Stepwise redesign of a nanobody against a Butyricimonas acyltransferase

The target is an acyltransferase from Butyricimonas, and the chain shown may be one domain of it: MINFRYLIIRILSKIHTLILSNSYNFIGNKTVVYYRSRIINKVKGGITIGNRCLIERTSYEYHAGMPFYTTLLNDGSNSYISIGNNCRLNGVYIHSQDYITIGNNCVMASGISIIDSNAHQVNSLNRLEGRDKAKGITIGNNVWIGLNAIILKDTIIGDNCVISAGSIVKGNFAKNSIIQGNPAVIVGTVGFDNN
The starting binder is a nanobody, numbered, like the target, sequentially along the chain: QVQLQESGGGLVQPGGSLRLSCAASGRITSNSRMSWFRQAPGKEREFVATADGVVDATFYADSVQGRFTVSRDNAKNTVYLQMNSLKPEDTAVYYCAIPGVPGLPSSGYYWGQGTQVTVSS

Co-folded model of the target and the binder:
Amino acid sequence: MINFRYLIIRILSKIHTLILSNSYNFIGNKTVVYYRSRIINKVKGGITIGNRCLIERTSYEYHAGMPFYTTLLNDGSNSYISIGNNCRLNGVYIHSQDYITIGNNCVMASGISIIDSNAHQVNSLNRLEGRDKAKGITIGNNVWIGLNAIILKDTIIGDNCVISAGSIVKGNFAKNSIIQGNPAVIVGTVGFDNN
Amino acid sequence: QVQLQESGGGLVQPGGSLRLSCAASGRITSNSRMSWFRQAPGKEREFVATADGVVDATFYADSVQGRFTVSRDNAKNTVYLQMNSLKPEDTAVYYCAIPGVPGLPSSGYYWGQGTQVTVSS
Repeated sequence: MINFRYLIIRILSKIHTLILSNSYNFIGNKTVVYYRSRIINKVKGGITIGNRCLIERTSYEYHAGMPFYTTLLNDGSNSYISIGNNCRLNGVYIHSQDYITIGNNCVMASGISIIDSNAHQVNSLNRLEGRDKAKGITIGNNVWIGLNAIILKDTIIGDNCVISAGSIVKGNFAKNSIIQGNPAVIVGTVGFDNN
Repeated sequence: QVQLQESGGGLVQPGGSLRLSCAASGRITSNSRMSWFRQAPGKEREFVATADGVVDATFYADSVQGRFTVSRDNAKNTVYLQMNSLKPEDTAVYYCAIPGVPGLPSSGYYWGQGTQVTVSS
């Protein structure tokens, strides 16, 4: 039985999703963007979300550990965020100033940050001047990102990887890896026949 | 390694048409966006058009909207740019670009060598 509050939330989210489709964004069929989630895009065509995605905060009745609503922020000069089909994002912060590409069938728990820039320059005598040069992030298909993980610039994550909760991830990770720690490293492999 | 090979550039009169191709070889994925950029002499490189790899979506710079069409053939790892109603302002070196993918040493953009397009009387 669907309670009345849940029905209202779904209606608001459908309206929100329709409004977002009339801007600089592409949002595929049967994708729902939770009405409190933010899509902030300064580049025409800069945010694409495929079909059958759920860009949601955890259900209204189930707020376990969600520190923020999902936010997609794309504010580089020619940057983009591209999310494939059948993805589920549950309180994820994505900030692109170069590019962030996420494949199909990815699942992301809450409190995750994916950022392709350090914002301020590391090798600078003046923290207030200049900006760090962004360097993109590529996440493959069927990737599971655990609670409160952080994905840093210049990171490539292959298909079927699992990123353990709380991991700080930077680098190039082969497909079928279990990635854990700070700094994150490969600690195992996903067990299935991948030929 | 990834190699990008642009082709189809040339000299054309205003109002004419050209079709550019960019074939990618090596370690690539069909999920990546394939994009066209251009750079005129003395100007910064600017975005022209992109074809998304996952969704069937294309995007264009305002200056080319309605005149250029981007398409891709994932079986051939090739992106095309059909350029119609060409203007002298479209004169530039046109570059193909893709983001880094698993198996490459870097997540930065990979660029082709470029192909010259010249629109003049």
Both the structures and the effects on binding described here are computed from models, and none has been tested by experiment.

The first mutant carries Phe59Asn. Phe59 lies in CDR2 of the binder, where its ring packs on the target's Phe26, Gly45 and Thr48. The replacement is predicted to be harmful, to a plain degree, and the baseline remains the starting design. Asn59 keeps only the contact with Gly45. A small polar side chain probably cannot replace the ring's hydrophobic packing against Phe26.

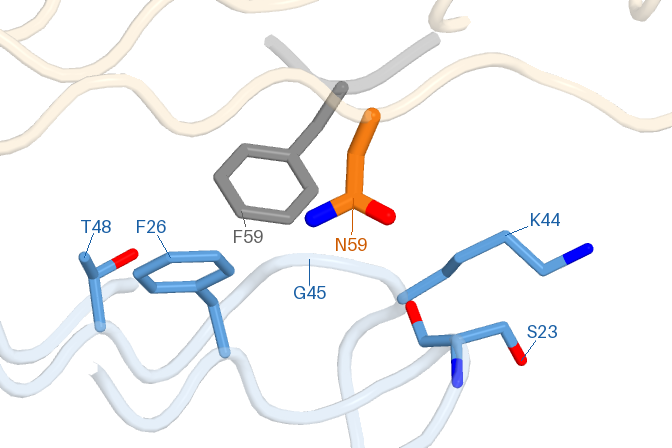
The close-up shows Phe59Asn, with the old side chain in gray, the new one in orange, and the target's Ser23, Phe26, Lys44, Gly45 and Thr48 in blue. Throughout, dashed lines are the polar contacts of just the one model drawn; the discussion ignores those that don't recur across predictions.

The second mutant combines Asn31Asp + Phe59Val. In the baseline, Asn31 of CDR1 hydrogen-bonds to the target's Asn141, and Phe59 packs as before. Together the replacements are predicted to be strongly harmful, and the baseline is unchanged. The model no longer settles on one binding arrangement, so no new contacts can be read. Valine is hydrophobic but smaller than phenylalanine, and Asp31 adds a negative charge; either could contribute, and the pair does not separate them.

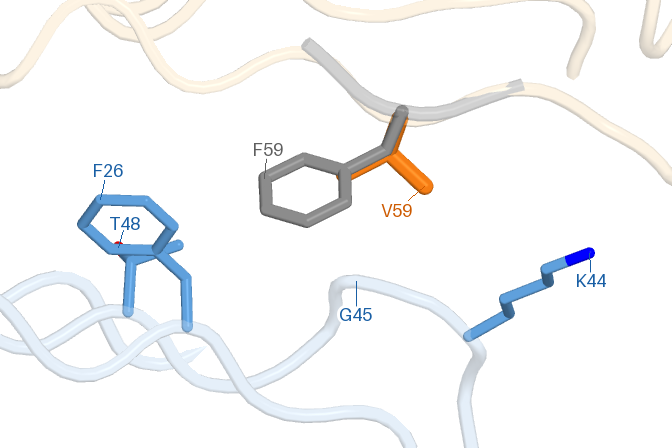
Phe59Val is laid onto the earlier design's pose, near the target's Phe26, Lys44, Gly45 and Thr48.

The third mutant joins Val54Ile + Ala57Pro in CDR2 with Pro99Arg in CDR3. Val54 packs on the target's Gly84, Ala57 on Phe26, and Pro99 on Tyr99. The set is predicted to be harmless, with no clear change, and is not carried forward. Ile54 now packs on Ser82 and Thr101, Pro57 on Phe26 and Thr48, and Arg99 forms a salt bridge with Asp98 as well as hydrogen bonds to the backbone of Asn78 and Asp98. These contacts look richer, yet they bring no predicted gain, and the contacts do not explain why.

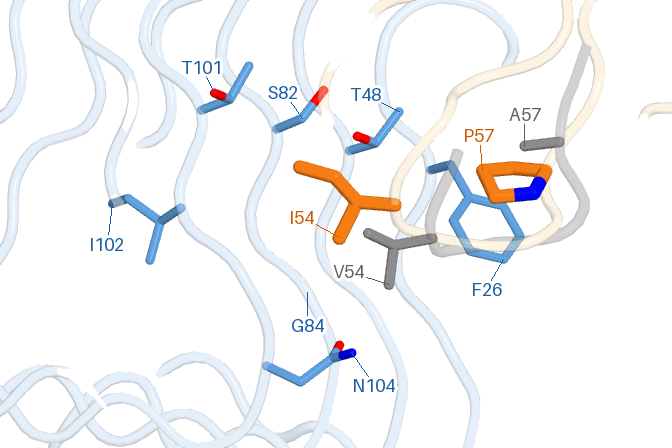
Val54Ile and Ala57Pro are shown beside the target's Phe26, Thr48, Ser82, Gly84, Thr101, Ile102 and Asn104.

The fourth mutant carries Asp52Ile + Val55Gly, both in CDR2. Asp52 hydrogen-bonds to the target's Thr48 and Ser82, while Val55 packs on Phe26, Thr48 and Gly50. The pair is predicted to be plainly harmful, so the baseline stays. Ile52 packs on Thr48 without the hydrogen bonds, Gly55 makes only slight contact with Phe26, and the whole pose shifts, with Pro99 leaving the target's Tyr99. Lost polar contacts at 52 and lost hydrophobic surface at 55 may both matter.

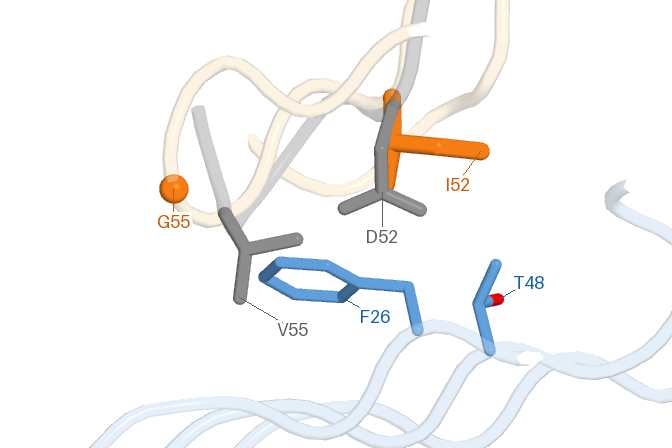
Val55Gly and Asp52Ile are shown in the new pose with the old binder laid onto it, beside the target's Phe26 and Thr48.

The fifth mutant has a single replacement, Tyr109Leu. Tyr109, in CDR3, packs on the target's Tyr99. The change is predicted to be harmless, and the baseline is kept. Leu109 has no lasting contact with the target, which suggests that the tyrosine's packing contributes little here.

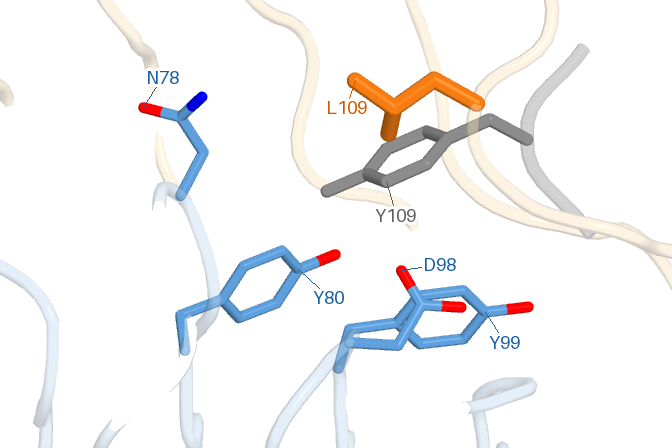
Tyr109Leu is shown with the target's Asn78, Tyr80, Asp98 and Tyr99.

The sixth mutant pairs Val101Leu + Tyr109Phe, both in CDR3. Val101 has no steady contact with the target, and Tyr109 packs on Tyr99. This pair is predicted to be helpful, a plain improvement, and becomes the baseline. Leu101 lightly touches the target's Tyr99, and Phe109 packs on Asn78. Elsewhere, Val55 reaches Gly84, Pro102 packs on Thr155, and Ser107 hydrogen-bonds to the backbone of Ala134. The added hydrophobic surface of Leu101 may help, but the two replacements are not separated.

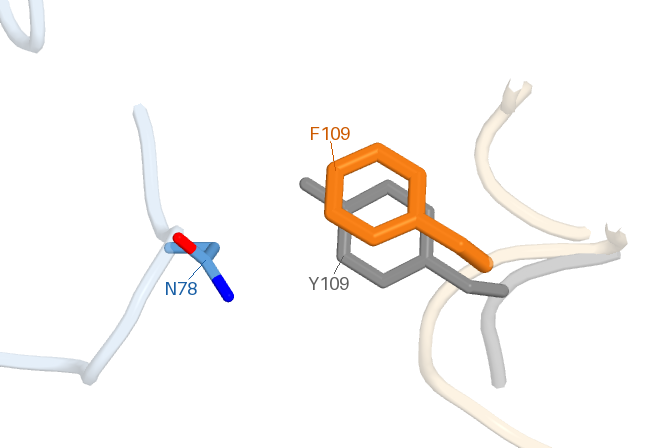
Tyr109Phe is shown in the new pose with the old binder laid onto it, beside the target's Asn78.

The seventh mutant adds Pro99Tyr to that baseline. Pro99 of CDR3 packs on the target's Tyr80 and Tyr99. The replacement is predicted to be strongly helpful, and the baseline now includes it. The binder's Tyr99 packs on Asn78, Tyr80 and Asp98, hydrogen-bonds to Asp98 through its side chain, and bonds to Tyr80 through its backbone. A few neighboring contacts disappear, including one between Val55 and Gly84. A large aromatic side chain with a polar hydroxyl probably suits this mixed surface better than proline does.

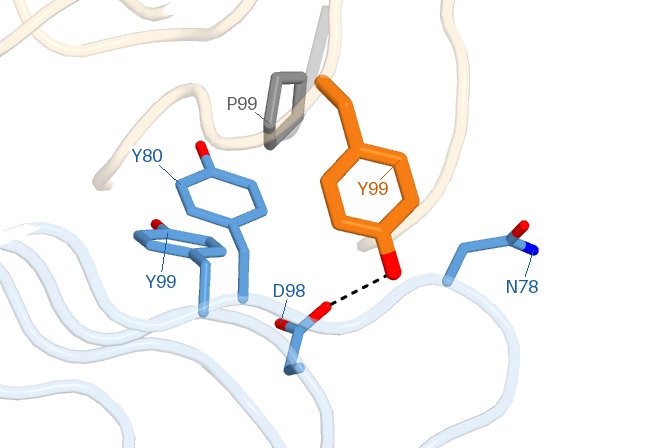
Pro99Tyr is shown with the target's Asn78, Tyr80, Asp98 and Tyr99.

The eighth mutant substitutes the same position again, Tyr99Arg, removing the ring that packs on Asn78, Tyr80 and Asp98. It is predicted to be harmless, neither gaining nor losing clearly, and the baseline retains tyrosine. Arg99 forms a salt bridge with the target's Asp98, packs on Tyr80, and hydrogen-bonds to the backbone of Ser77 and Asn78. Its charge opposite Asp98 may compensate for the lost aromatic ring.

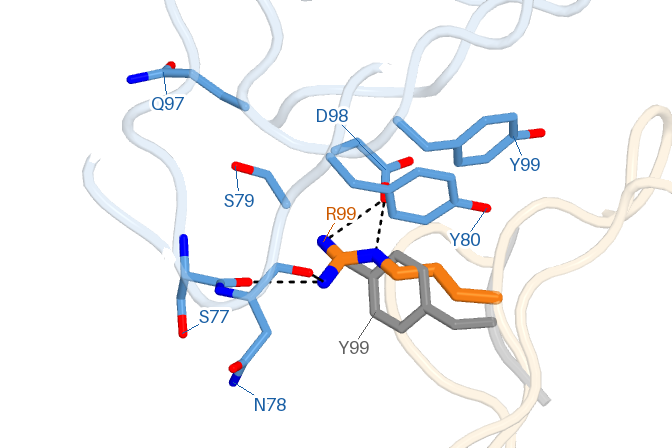
Tyr99Arg is shown with the target's Ser77, Asn78, Ser79, Tyr80, Gln97, Asp98 and Tyr99.

The ninth mutant carries Tyr99Arg + Phe109Gln. The baseline's Tyr99 has the contacts just described, and Phe109 packs on the target's Asn78. The combination is also predicted to be harmless, and is not adopted. Arg99 again pairs with Asp98, whereas Gln109 only grazes Asn78. The salt bridge may again offset what the ring provided, and little seems to depend on the phenylalanine in this setting.

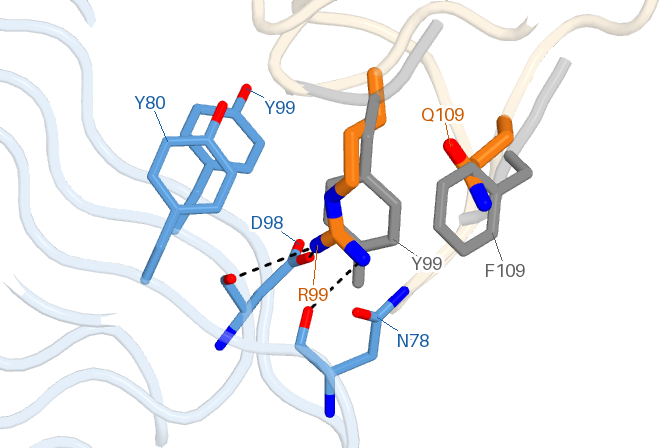
Tyr99Arg and Phe109Gln are shown with the target's Asn78, Tyr80, Asp98 and Tyr99.

The tenth mutant tests Arg33His in CDR1. Arg33 hydrogen-bonds to the backbone of the target's Gly45 and packs on Tyr80. The replacement is predicted to be strongly harmful, and the baseline is untouched. No reliable arrangement of the complex emerges, so the contacts of His33 remain unknown. Histidine is shorter than arginine and less firmly charged, and probably cannot fill both roles.

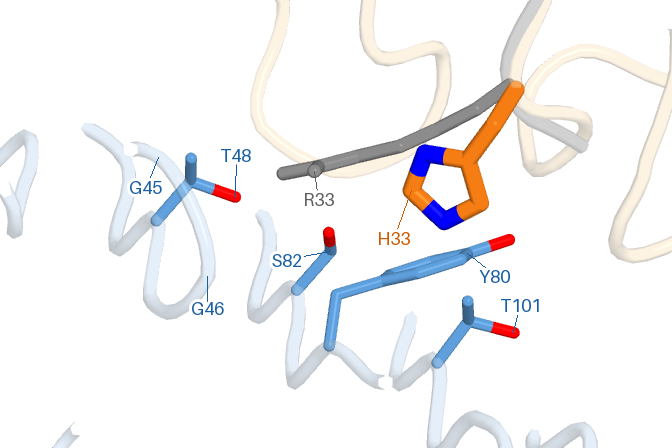
Arg33His is laid onto the earlier design's pose, near the target's Gly45, Gly46, Thr48, Tyr80, Ser82 and Thr101.

The eleventh mutant is Phe109Tyr, at the CDR3 position where phenylalanine packs on the target's Asn78. It is predicted to be harmless, and the baseline keeps phenylalanine. Tyr109 touches Asn78 only lightly. The two aromatic side chains are similar in size, and the extra hydroxyl finds no partner on the target.

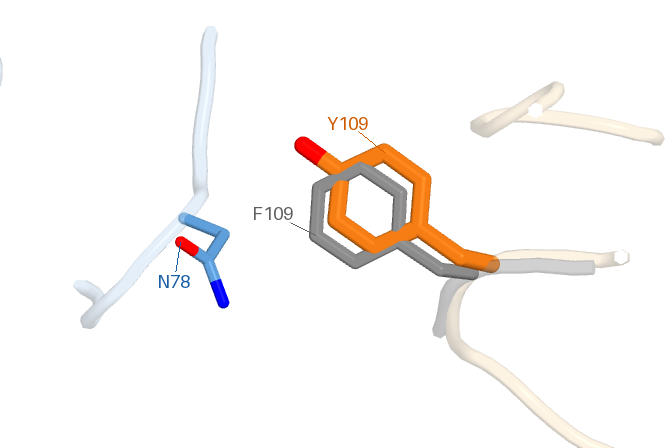
Phe109Tyr is shown beside the target's Asn78.

The twelfth mutant brings together Asn31His + Asp52Tyr + Phe109Tyr. In the baseline, Asn31 hydrogen-bonds to the target's Thr101, Asp52 to Ser82, and Phe109 packs on Asn78. The set is predicted to be plainly helpful and becomes the baseline. His31 packs on Thr101, Ile102 and Thr138, keeps the bond to Thr101, and adds a backbone bond to Tyr80. Tyr52 packs on Thr48 and Tyr80 and hydrogen-bonds to the backbone of Gly45, while Tyr109 stays on Asn78. Since Phe109Tyr alone changes nothing, the gain more likely comes from the larger rings at 31 and 52, though their shares are unresolved.

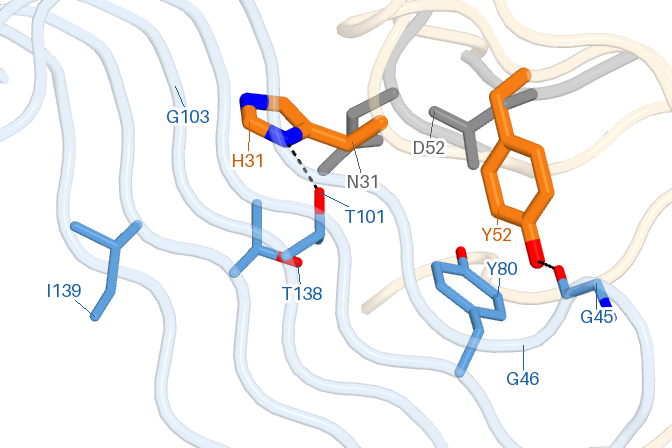
Asn31His and Asp52Tyr are shown with the target's Gly45, Gly46, Tyr80, Thr101, Gly103, Thr138 and Ile139.

The thirteenth mutant carries Ser32Arg + Leu104Tyr. Ser32, in CDR1, slightly touches the target's Tyr80, and Leu104, in CDR3, bonds to Lys135 through its backbone. The pair is predicted to be strongly harmful, leaving the baseline in place. Arg32 gains hydrogen bonds to Tyr80 and Thr138 and packs on Tyr99, and Tyr104 keeps the backbone bond. However, the neighboring His31 loses its bonds to Tyr80 and Thr101 and its packing on Thr101. The bulky, charged Arg32 may disturb His31, but Leu104Tyr cannot be excluded as a cause.

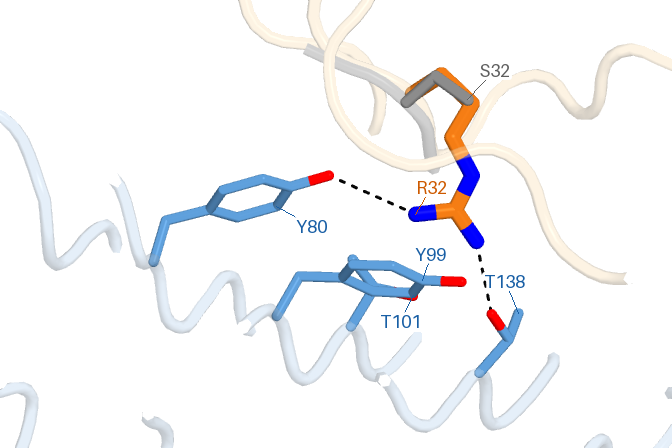
Ser32Arg is shown with the target's Tyr80, Tyr99, Thr101 and Thr138.

The fourteenth mutant combines Tyr52Ile + Phe59Ser in CDR2. Tyr52 packs on the target's Thr48 and Tyr80 and hydrogen-bonds to the backbone of Gly45; Phe59 packs on Phe26, Gly45 and Thr48. Together they are predicted to be strongly harmful, and the baseline does not change. Ile52 retains only Thr48, and Ser59 merely brushes Lys44. Two aromatic rings are lost at once, which probably strips much of the packing from this side of the interface.

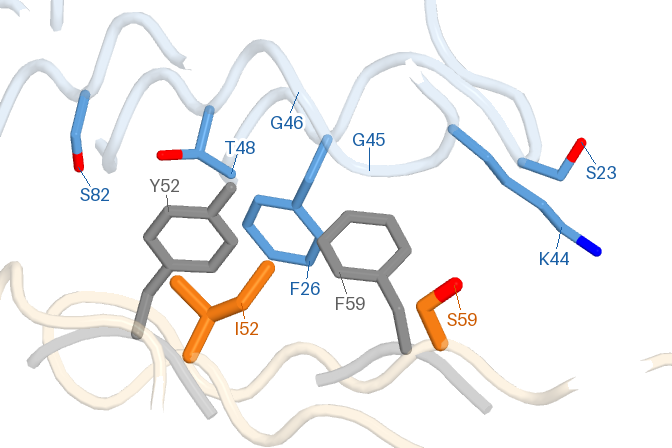
Tyr52Ile and Phe59Ser are shown with the target's Ser23, Phe26, Lys44, Gly45, Gly46, Thr48 and Ser82.

The fifteenth mutant carries Asp56Ile + Gly100Ser + Tyr109Gln. Asp56 of CDR2 lightly touches the target's Phe26, Gly100 of CDR3 lightly touches Tyr80 and Tyr99, and Tyr109 packs on Asn78. The set is predicted to be strongly harmful, so it is left behind. The model gives no dependable placement of the binder. The modest contacts of the old residues do not explain so large a loss, and no single replacement can be blamed.

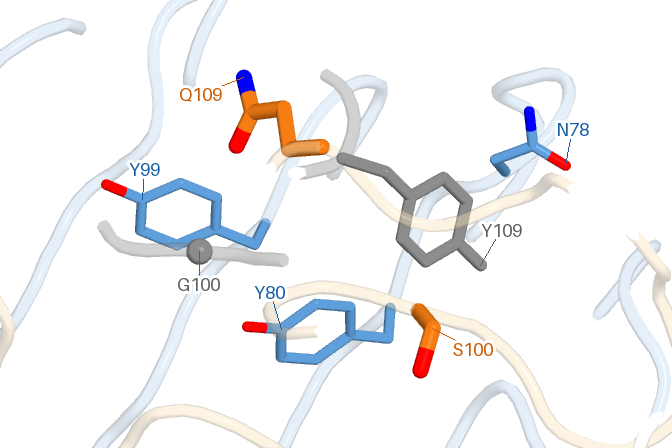
Tyr109Gln and Gly100Ser are shown with the target's Asn78, Tyr80 and Tyr99.

The sixteenth mutant pairs Gly103Leu + Leu104Phe in CDR3. Gly103 barely meets the target's Ile156, and Leu104 makes its backbone bond to Lys135. The pair is predicted to be harmless, and the baseline stands. Leu103 packs on Ile156, while Phe104 only skims Lys135. New hydrophobic contact may balance the lost hydrogen bond.

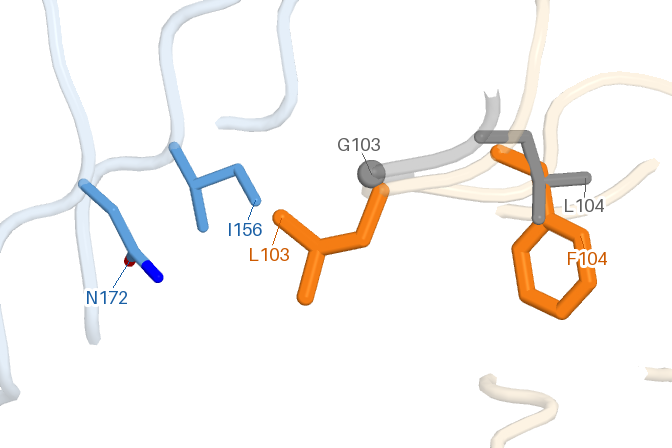
Gly103Leu and Leu104Phe are shown with the target's Ile156 and Asn172.

The seventeenth mutant carries His31Tyr + Phe59His + Tyr99Thr. His31 contacts the target's Tyr80, Thr101, Ile102 and Thr138; Phe59 packs on Phe26, Gly45 and Thr48; and the binder's Tyr99 packs on Asn78, Tyr80, Asp98 and the target's own Tyr99, with a hydrogen bond to Asp98. The set is predicted to be strongly harmful, and the baseline is retained. No trustworthy pose results. Threonine lacks the ring of Tyr99, and histidine is more polar than Phe59, so both may weaken packing, but the three effects cannot be told apart.

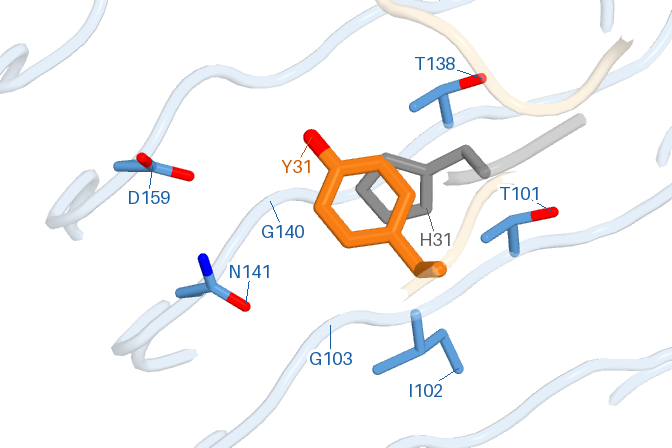
His31Tyr is shown with the target's Thr101, Ile102, Gly103, Thr138, Gly140, Asn141 and Asp159.

The best design overall is therefore the twelfth mutant, predicted to bind far better than the starting nanobody. It differs from the start by Asn31His, Asp52Tyr, Pro99Tyr and Val101Leu, with position 109 back to tyrosine: QVQLQESGGGLVQPGGSLRLSCAASGRITSHSRMSWFRQAPGKEREFVATAYGVVDATFYADSVQGRFTVSRDNAKNTVYLQMNSLKPEDTAVYYCAIYGLPGLPSSGYYWGQGTQVTVSS

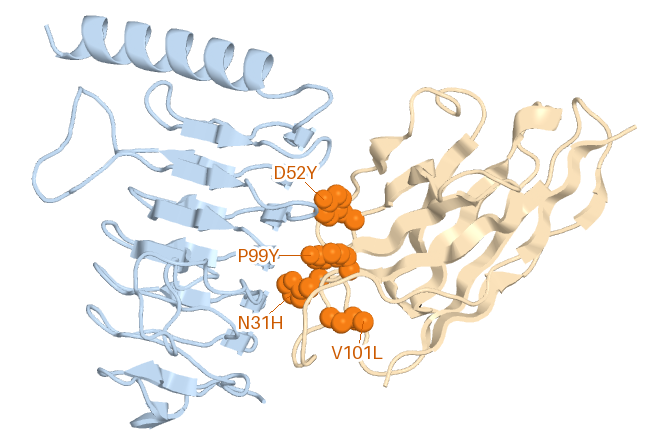
The whole final complex is shown with the target in pale blue, the binder in pale orange, and the side chains that differ from the start as orange spheres.

Taken together, the predictions favor a binder that covers the target's Phe26, Gly45 and Thr48 with a large hydrophobic ring at position 59. Asparagine there is harmful on its own, and valine, serine and histidine all occur in harmful combinations. Position 33 calls for arginine, which reaches backbone on the target and packs on Tyr80; histidine fails there. Position 99, facing Asn78, Tyr80 and Asp98, favors tyrosine, with arginine an equal alternative in the improved design, though arginine brings no gain within the earlier triple mutant. Proline is weaker, and threonine is doubtful. Histidine at 31 and tyrosine at 52 appear favorable as a pair, while isoleucine at 52 occurs only in harmful combinations. Valine at 55 is probably worth keeping, since glycine gives up its packing. Position 109 is tolerant of leucine, phenylalanine and tyrosine, so it offers little to gain alone. What the predictions advise against is trimming the CDR2 aromatics, replacing Arg33, or placing a bulky charge at position 32 beside His31, although this last warning rests on a double mutant.